Engineer: The target is the Sphingomonas 2-isopropylmalate synthase LeuA allosteric (dimerisation) domain-containing protein.

Target sequence: MRIDIRSPVRRDAWPVARIELEHPDRGRVTDIGKAPGAFDAAFVAASHILGVSPRLLSYNVRSGAPKEGEALPITIDVELEIDGATYTGSSSGADLVECSLEAWLDGIAKSGAGA

Starting nanobody, numbered sequentially: EVQLVESGGGLVQPGGSLTLSCAASGFTFLILDMAWYRQAPGKKRELVAGVNFLGDTDYMDSVKGRFTISRDNAKNSVYLQMNSLRAEDTAVYYCAAADVNSTSPDYDYWGQGTLVTVSS

Structure prediction before any mutation:
Amino acid sequence: MRIDIRSPVRRDAWPVARIELEHPDRGRVTDIGKAPGAFDAAFVAASHILGVSPRLLSYNVRSGAPKEGEALPITIDVELEIDGATYTGSSSGADLVECSLEAWLDGIAKSGAGA
Amino acid sequence: EVQLVESGGGLVQPGGSLTLSCAASGFTFLILDMAWYRQAPGKKRELVAGVNFLGDTDYMDSVKGRFTISRDNAKNSVYLQMNSLRAEDTAVYYCAAADVNSTSPDYDYWGQGTLVTVSS
Repeated sequence: MRIDIRSPVRRDAWPVARIELEHPDRGRVTDIGKAPGAFDAAFVAASHILGVSPRLLSYNVRSGAPKEGEALPITIDVELEIDGATYTGSSSGADLVECSLEAWLDGIAKSGAGA
Repeated sequence: EVQLVESGGGLVQPGGSLTLSCAASGFTFLILDMAWYRQAPGKKRELVAGVNFLGDTDYMDSVKGRFTISRDNAKNSVYLQMNSLRAEDTAVYYCAAADVNSTSPDYDYWGQGTLVTVSS
């Protein structure tokens, strides 16, 4: 997947995210999202691609101990509401943006498991 | 609750340097956009420099090339290195922070300020 977020430092416009995902039926798909929050913009873009309408209930960042010469490891936890039900997603890694989308995708995958 | 504490202000001669620091606390991990603002007597508060959560920076034109903003996520801190200081840089400098998912264009959290005086 590819993620490109523009989050204006001056905060004079909404963040914009451009997301490229591998769709199981459509191959490589790119779309954009725009929202007041930077990660919300990314989730809007991913929602367009996947045809889902989750609501972000919580977004949490945890950090691990830094290792010499390595980026600080992080864990992202999200809670999503989809059709009145709550699902949690989690992902760990070094890249805040990738981990955030991966955690969100993990929550989406859990919501589709019973469909 | 998020708290921002500035330090490093003081009296300096024209052409001198100062480093401002801002320590953020009261949260678990930094997902903040951060910035330095300043306000001179009788003037509007103005953005001096900002750094977003992605590490992108921006500067007001009059400080570009003289000031450098940086952040240290391990210490939850943001810094402003001020070089080649001029009398017009005299102001109270404020640290500001915003949640990256805030629905407001304004910064949510503000420090109490640190005074920088540039005078011969």

Analyst: All structures and outcomes here are computed predictions, with no binding measurements behind them.

Engineer: How do F29W and N52L together affect complex formation?

Analyst: It's predicted to be disfavoured. In the starting template, CDR1's F29 rests against target V61 and S63, while CDR2's N52 touches target V9 and hydrogen-bonds to the S7 backbone. The variant has no reliable placement. Leucine's side chain can't make that bond, but either change could be responsible.

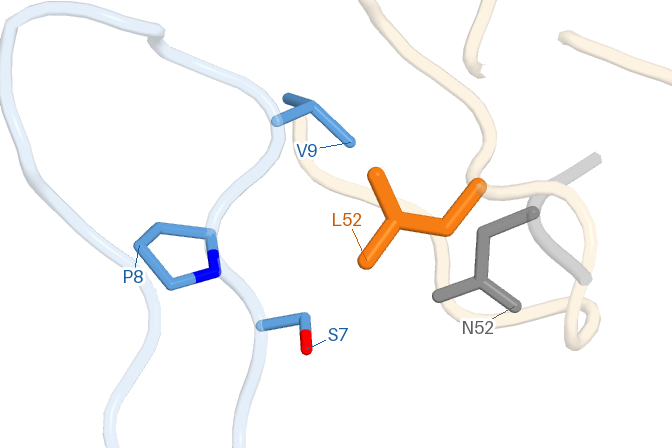
N52L beside target S7, P8 and V9, with the old side chain gray, the new one orange and target residues blue. Dashes in these pictures mark polar contacts in a single prediction; only those that persist from model to model count as bonds in the text.

Engineer: Any binding benefit from N101L?

Analyst: None, it's a predicted liability. In CDR3, N101 lies against target G37 and F39 and hydrogen-bonds to the backbone of A38 and F39. Leucine leaves the binding mode uncertain, probably because it has a similar size but no amide for those bonds.

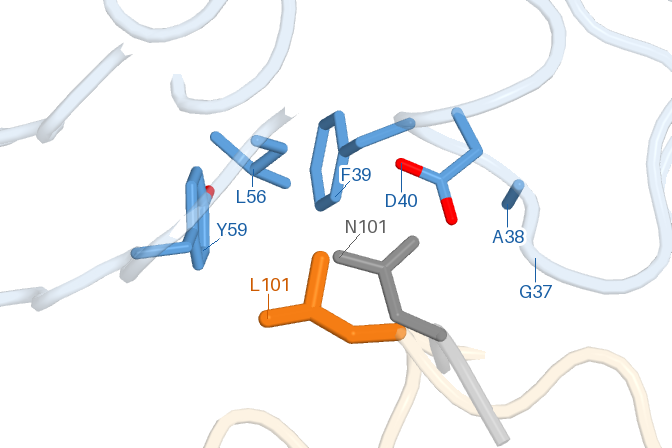
N101L overlaid on the template's pose, near target G37, A38 and F39.

Engineer: What's the binding outcome of Y59E with A98E?

Analyst: A predicted reduction. The binder's Y59, in CDR2, hydrogen-bonds through its backbone to target R10, and CDR3's A98 grazes target R11. Glutamates might seem suited to those arginines, yet no dependable complex emerges, and the contacts don't reveal which change hurts.

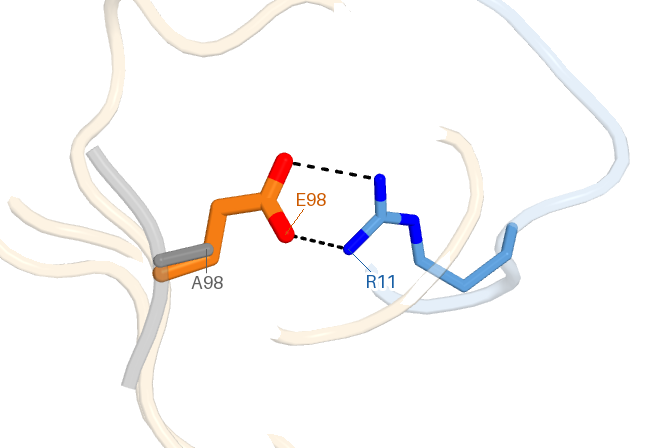
A98E beside target R11.

Engineer: What do D99S and V100L do to complex formation?

Analyst: They're predicted to disfavour it. In CDR3, D99 only brushes target R11, while V100 leans on target F39 and shares a backbone hydrogen bond with A38. The variant's position is unresolved. Either change might disturb the loop shape behind that pairing.

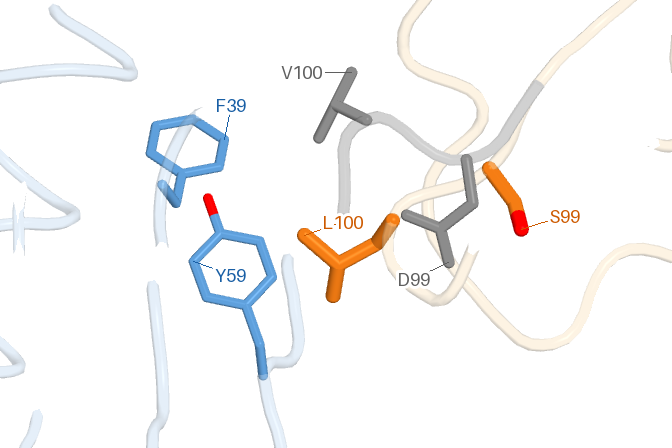
D99S and V100L overlaid on the template's pose, with target F39 and Y59.

Engineer: Any benefit from N52T?

Analyst: No, it's expected to weaken binding, and no clear docking remains. Threonine is polar, but it is shorter than asparagine and branches earlier, so it may miss the bond to target S7 or fit poorly against V9.

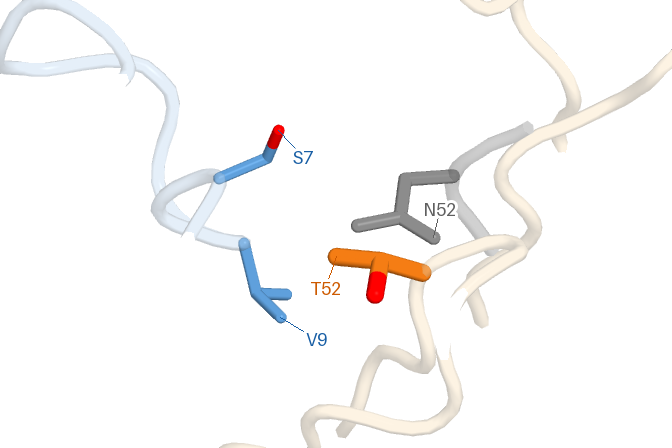
N52T beside target S7 and V9.

Engineer: What's the outcome of D58Y?

Analyst: Lower predicted binding. CDR2's D58 sits against target V9 and R10 and forms a salt bridge with that arginine. Tyrosine adds bulk and removes the charge, which may explain why the variant can't be placed reliably.

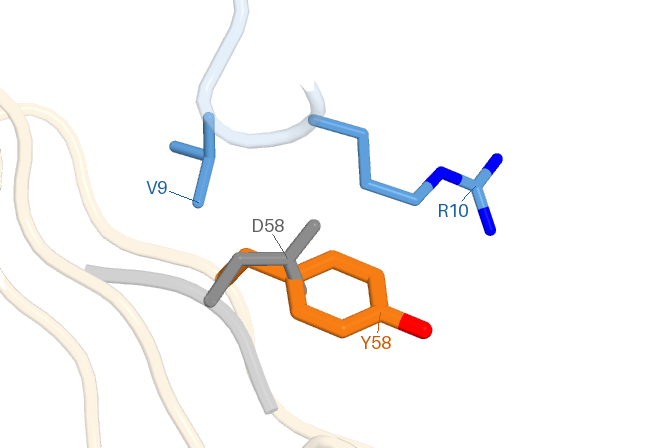
D58Y beside target V9 and R10.

Engineer: How does Y107N affect complex formation?

Analyst: It's predicted to be disfavoured. CDR3's Y107 lies against target R11 and hydrogen-bonds to the V9 backbone. Asparagine's contacts are uncertain, but it probably lacks both the reach and the broad face that a ring offers arginine.

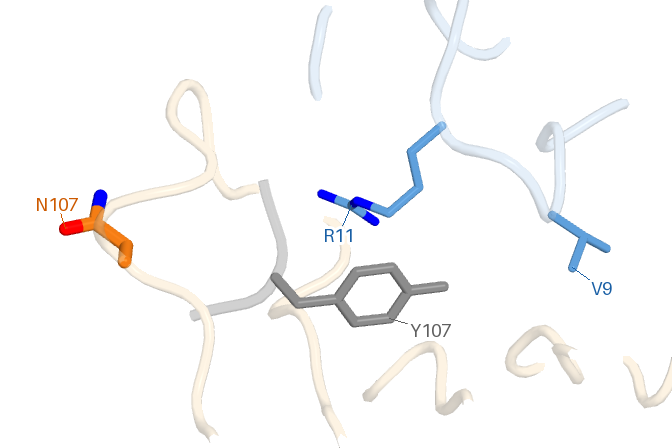
Y107N overlaid on the template's pose, near target V9 and R11.

Engineer: Any binding benefit from L30I?

Analyst: Yes, a predicted benefit. CDR1's L30 has no consistent target contact, whereas isoleucine lightly touches target V61, I74 and L96. Its branching may suit that hydrophobic patch, although binder F29 loses contact with target V61, and framework L47 with target R10. L30I joins the template.

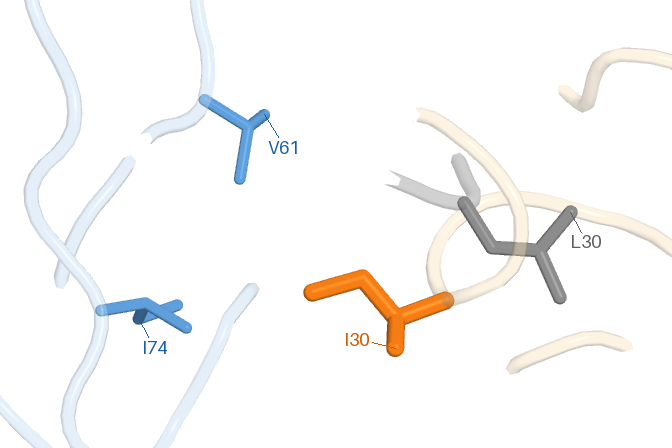
L30I beside target V61 and I74.

Engineer: What's the binding outcome of S102G?

Analyst: A predicted improvement. CDR3's S102 skims target R11 and P36, while glycine skims P36 and G37. Elsewhere, binder N101 gains a hydrogen bond to target D40, and binder T28 and I30 settle against target V61 and I74, respectively. Glycine's flexibility may let the loops seat better. The template takes S102G too.

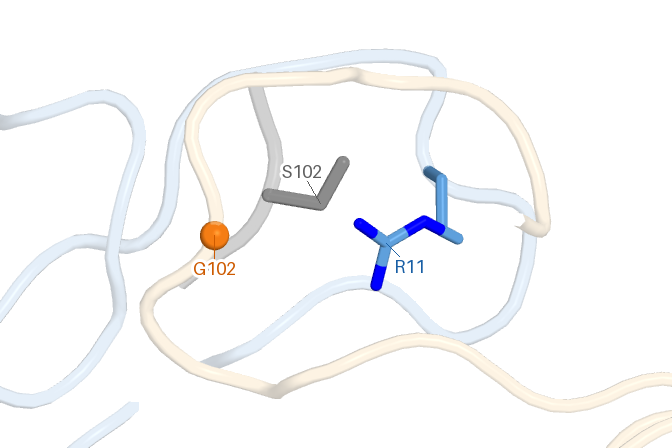
S102G beside target R11.

Engineer: What does N101K do to complex formation?

Analyst: It's predicted to disfavour it. Lysine reaches the target's L56 and Y59 but gives up asparagine's hydrogen bonds to A38, F39 and D40. Binder L47 regains target R10, and binder G102 pairs backbones with target G37, apparently without making up the loss.

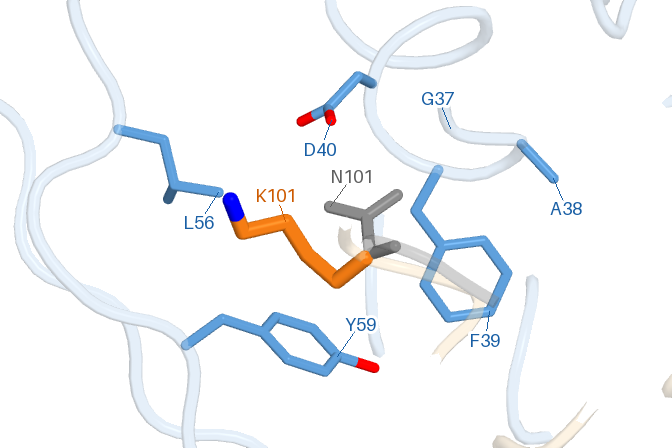
N101K among target A38, F39, D40, L56 and Y59.

Engineer: Any benefit from V100L with G102S?

Analyst: None, it's a large predicted liability, with no trustworthy arrangement of the complex. This trial removes the helpful glycine near target P36 and G37 and enlarges the side chain against F39. Leucine's own effect can't be separated out.

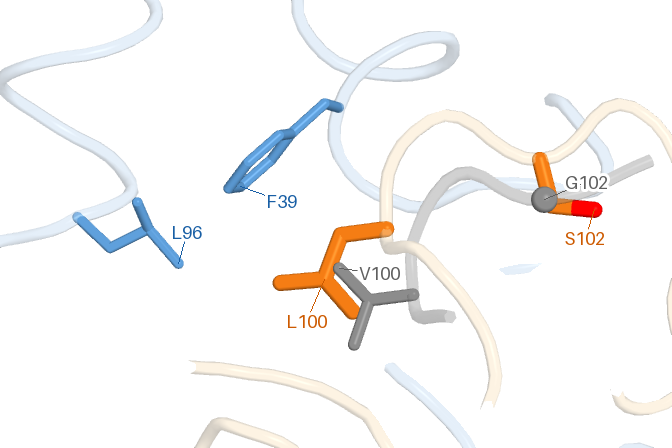
V100L and G102S, with target F39 and L96.

Engineer: What's the outcome of N52L alone?

Analyst: A large reduction in predicted binding, with the docking unresolved. Leucine could in principle still touch target V9, but its side chain can't bond to the S7 backbone. Together with N52T, this suggests that the site needs asparagine's polarity and geometry.

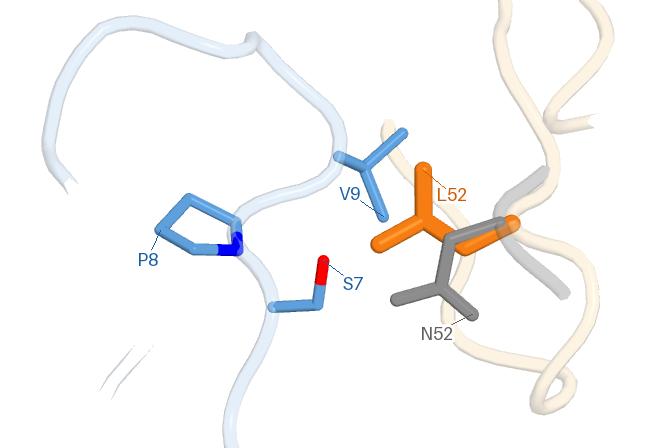
N52L overlaid on the template's pose, near target S7, P8 and V9.

Engineer: How do I31A and Y107F affect complex formation?

Analyst: It's predicted to be favoured. CDR1's I31 contacts target V61 and L96, while alanine just grazes L96. Phenylalanine keeps a ring against target R11, and this template's Y107 already lacks the bond to target V9, so its hydroxyl may be dispensable.

Binder L47, A98 and N101 gain packing against target R10, R11 and D40, respectively. Binder D58 loses packing against R10 but keeps the salt bridge. Both changes enter the template, though neither can be credited alone.

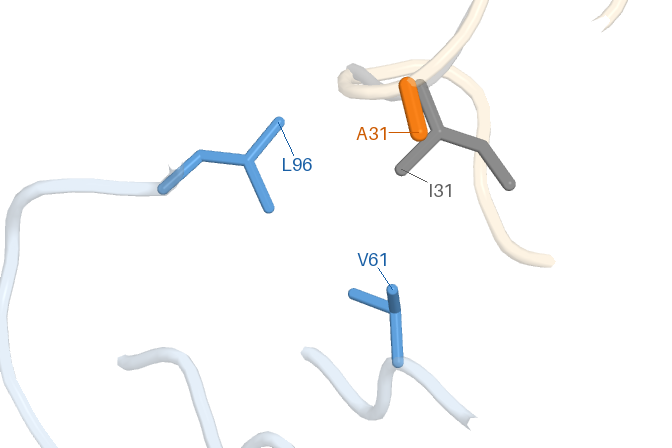
I31A beside target V61 and L96.

Engineer: Any binding benefit from D33W?

Analyst: No, it's a severe predicted liability. CDR1's D33 forms a salt bridge with target R11, and the variant finds no convincing fit. Tryptophan removes the charge and probably crowds an arginine that CDR3 also holds.

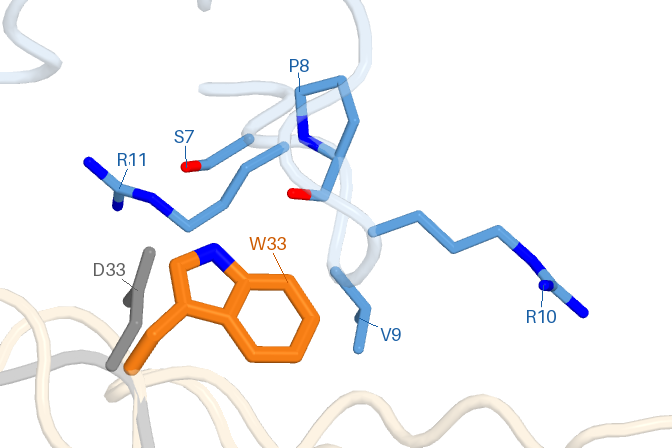
D33W overlaid on the template's pose, near target S7 through R11.

Engineer: What's the binding outcome of N101Y?

Analyst: A steep predicted reduction. The template's N101 bonds to the target backbone from A38 to D40, and to D40's side chain. Tyrosine's placement is uncertain, but like leucine and lysine, it presumably can't reproduce the compact amide's network.

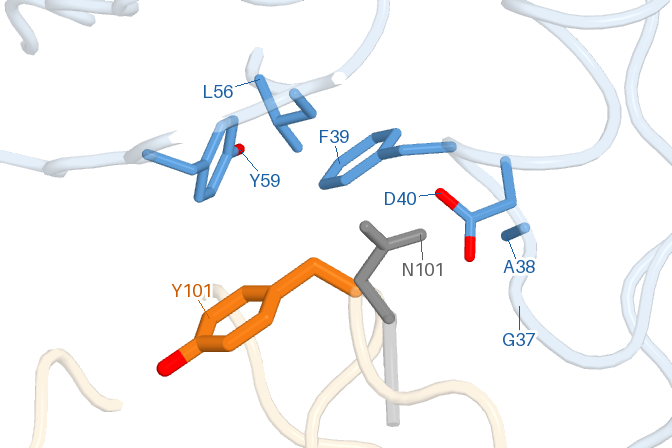
N101Y among target G37, A38, F39 and D40.

Engineer: What does G50D do to complex formation?

Analyst: It's predicted to disfavour it strongly. CDR2's G50 makes only glancing contact with target V9, and aspartate yields no reliable complex. Although target R10 is nearby, the change may force a charge into a tight space beside the valine.

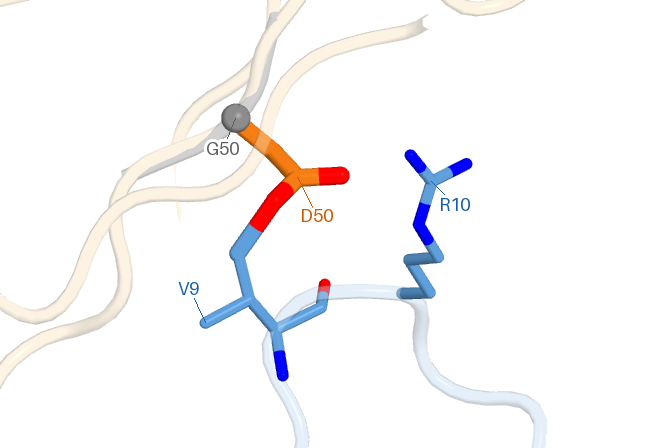
G50D beside target V9 and R10.

Engineer: Which design ranks best overall?

Analyst: The one carrying L30I, I31A, S102G and Y107F. It ranks far above the start in the predictions, with moderate confidence in its modelled interface.

Its sequence: EVQLVESGGGLVQPGGSLTLSCAASGFTFIALDMAWYRQAPGKKRELVAGVNFLGDTDYMDSVKGRFTISRDNAKNSVYLQMNSLRAEDTAVYYCAAADVNGTSPDFDYWGQGTLVTVSS

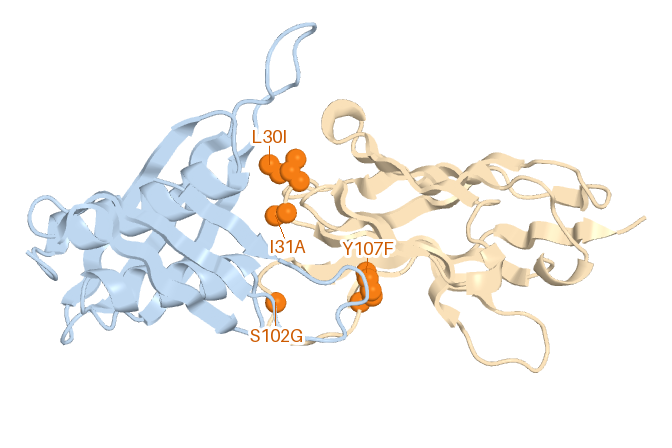
The final complex, with the target pale blue, the binder pale orange and side chains that differ from the start as orange spheres.

Engineer: What does this target want from a binder?

Analyst: The predictions favour acidic residues at binder positions 33 and 58, pairing with target R11 and R10, and an aromatic ring at 107 against R11. They favour asparagine at 52 and 101, where its amide bonds to the target backbone at S7 and from A38 to D40.

Around that polar core, the preferred design places hydrophobic side chains: binder I30 against target I74 and L96, binder F53 and V100 against target F39, and binder L54 against target I5. Glycine is favoured over serine at binder position 102, and alanine suffices at 31, at least alongside F107.

The predictions argue against trading either acid for a bulky aromatic, replacing either asparagine, losing the ring at 107 or putting aspartate at 50.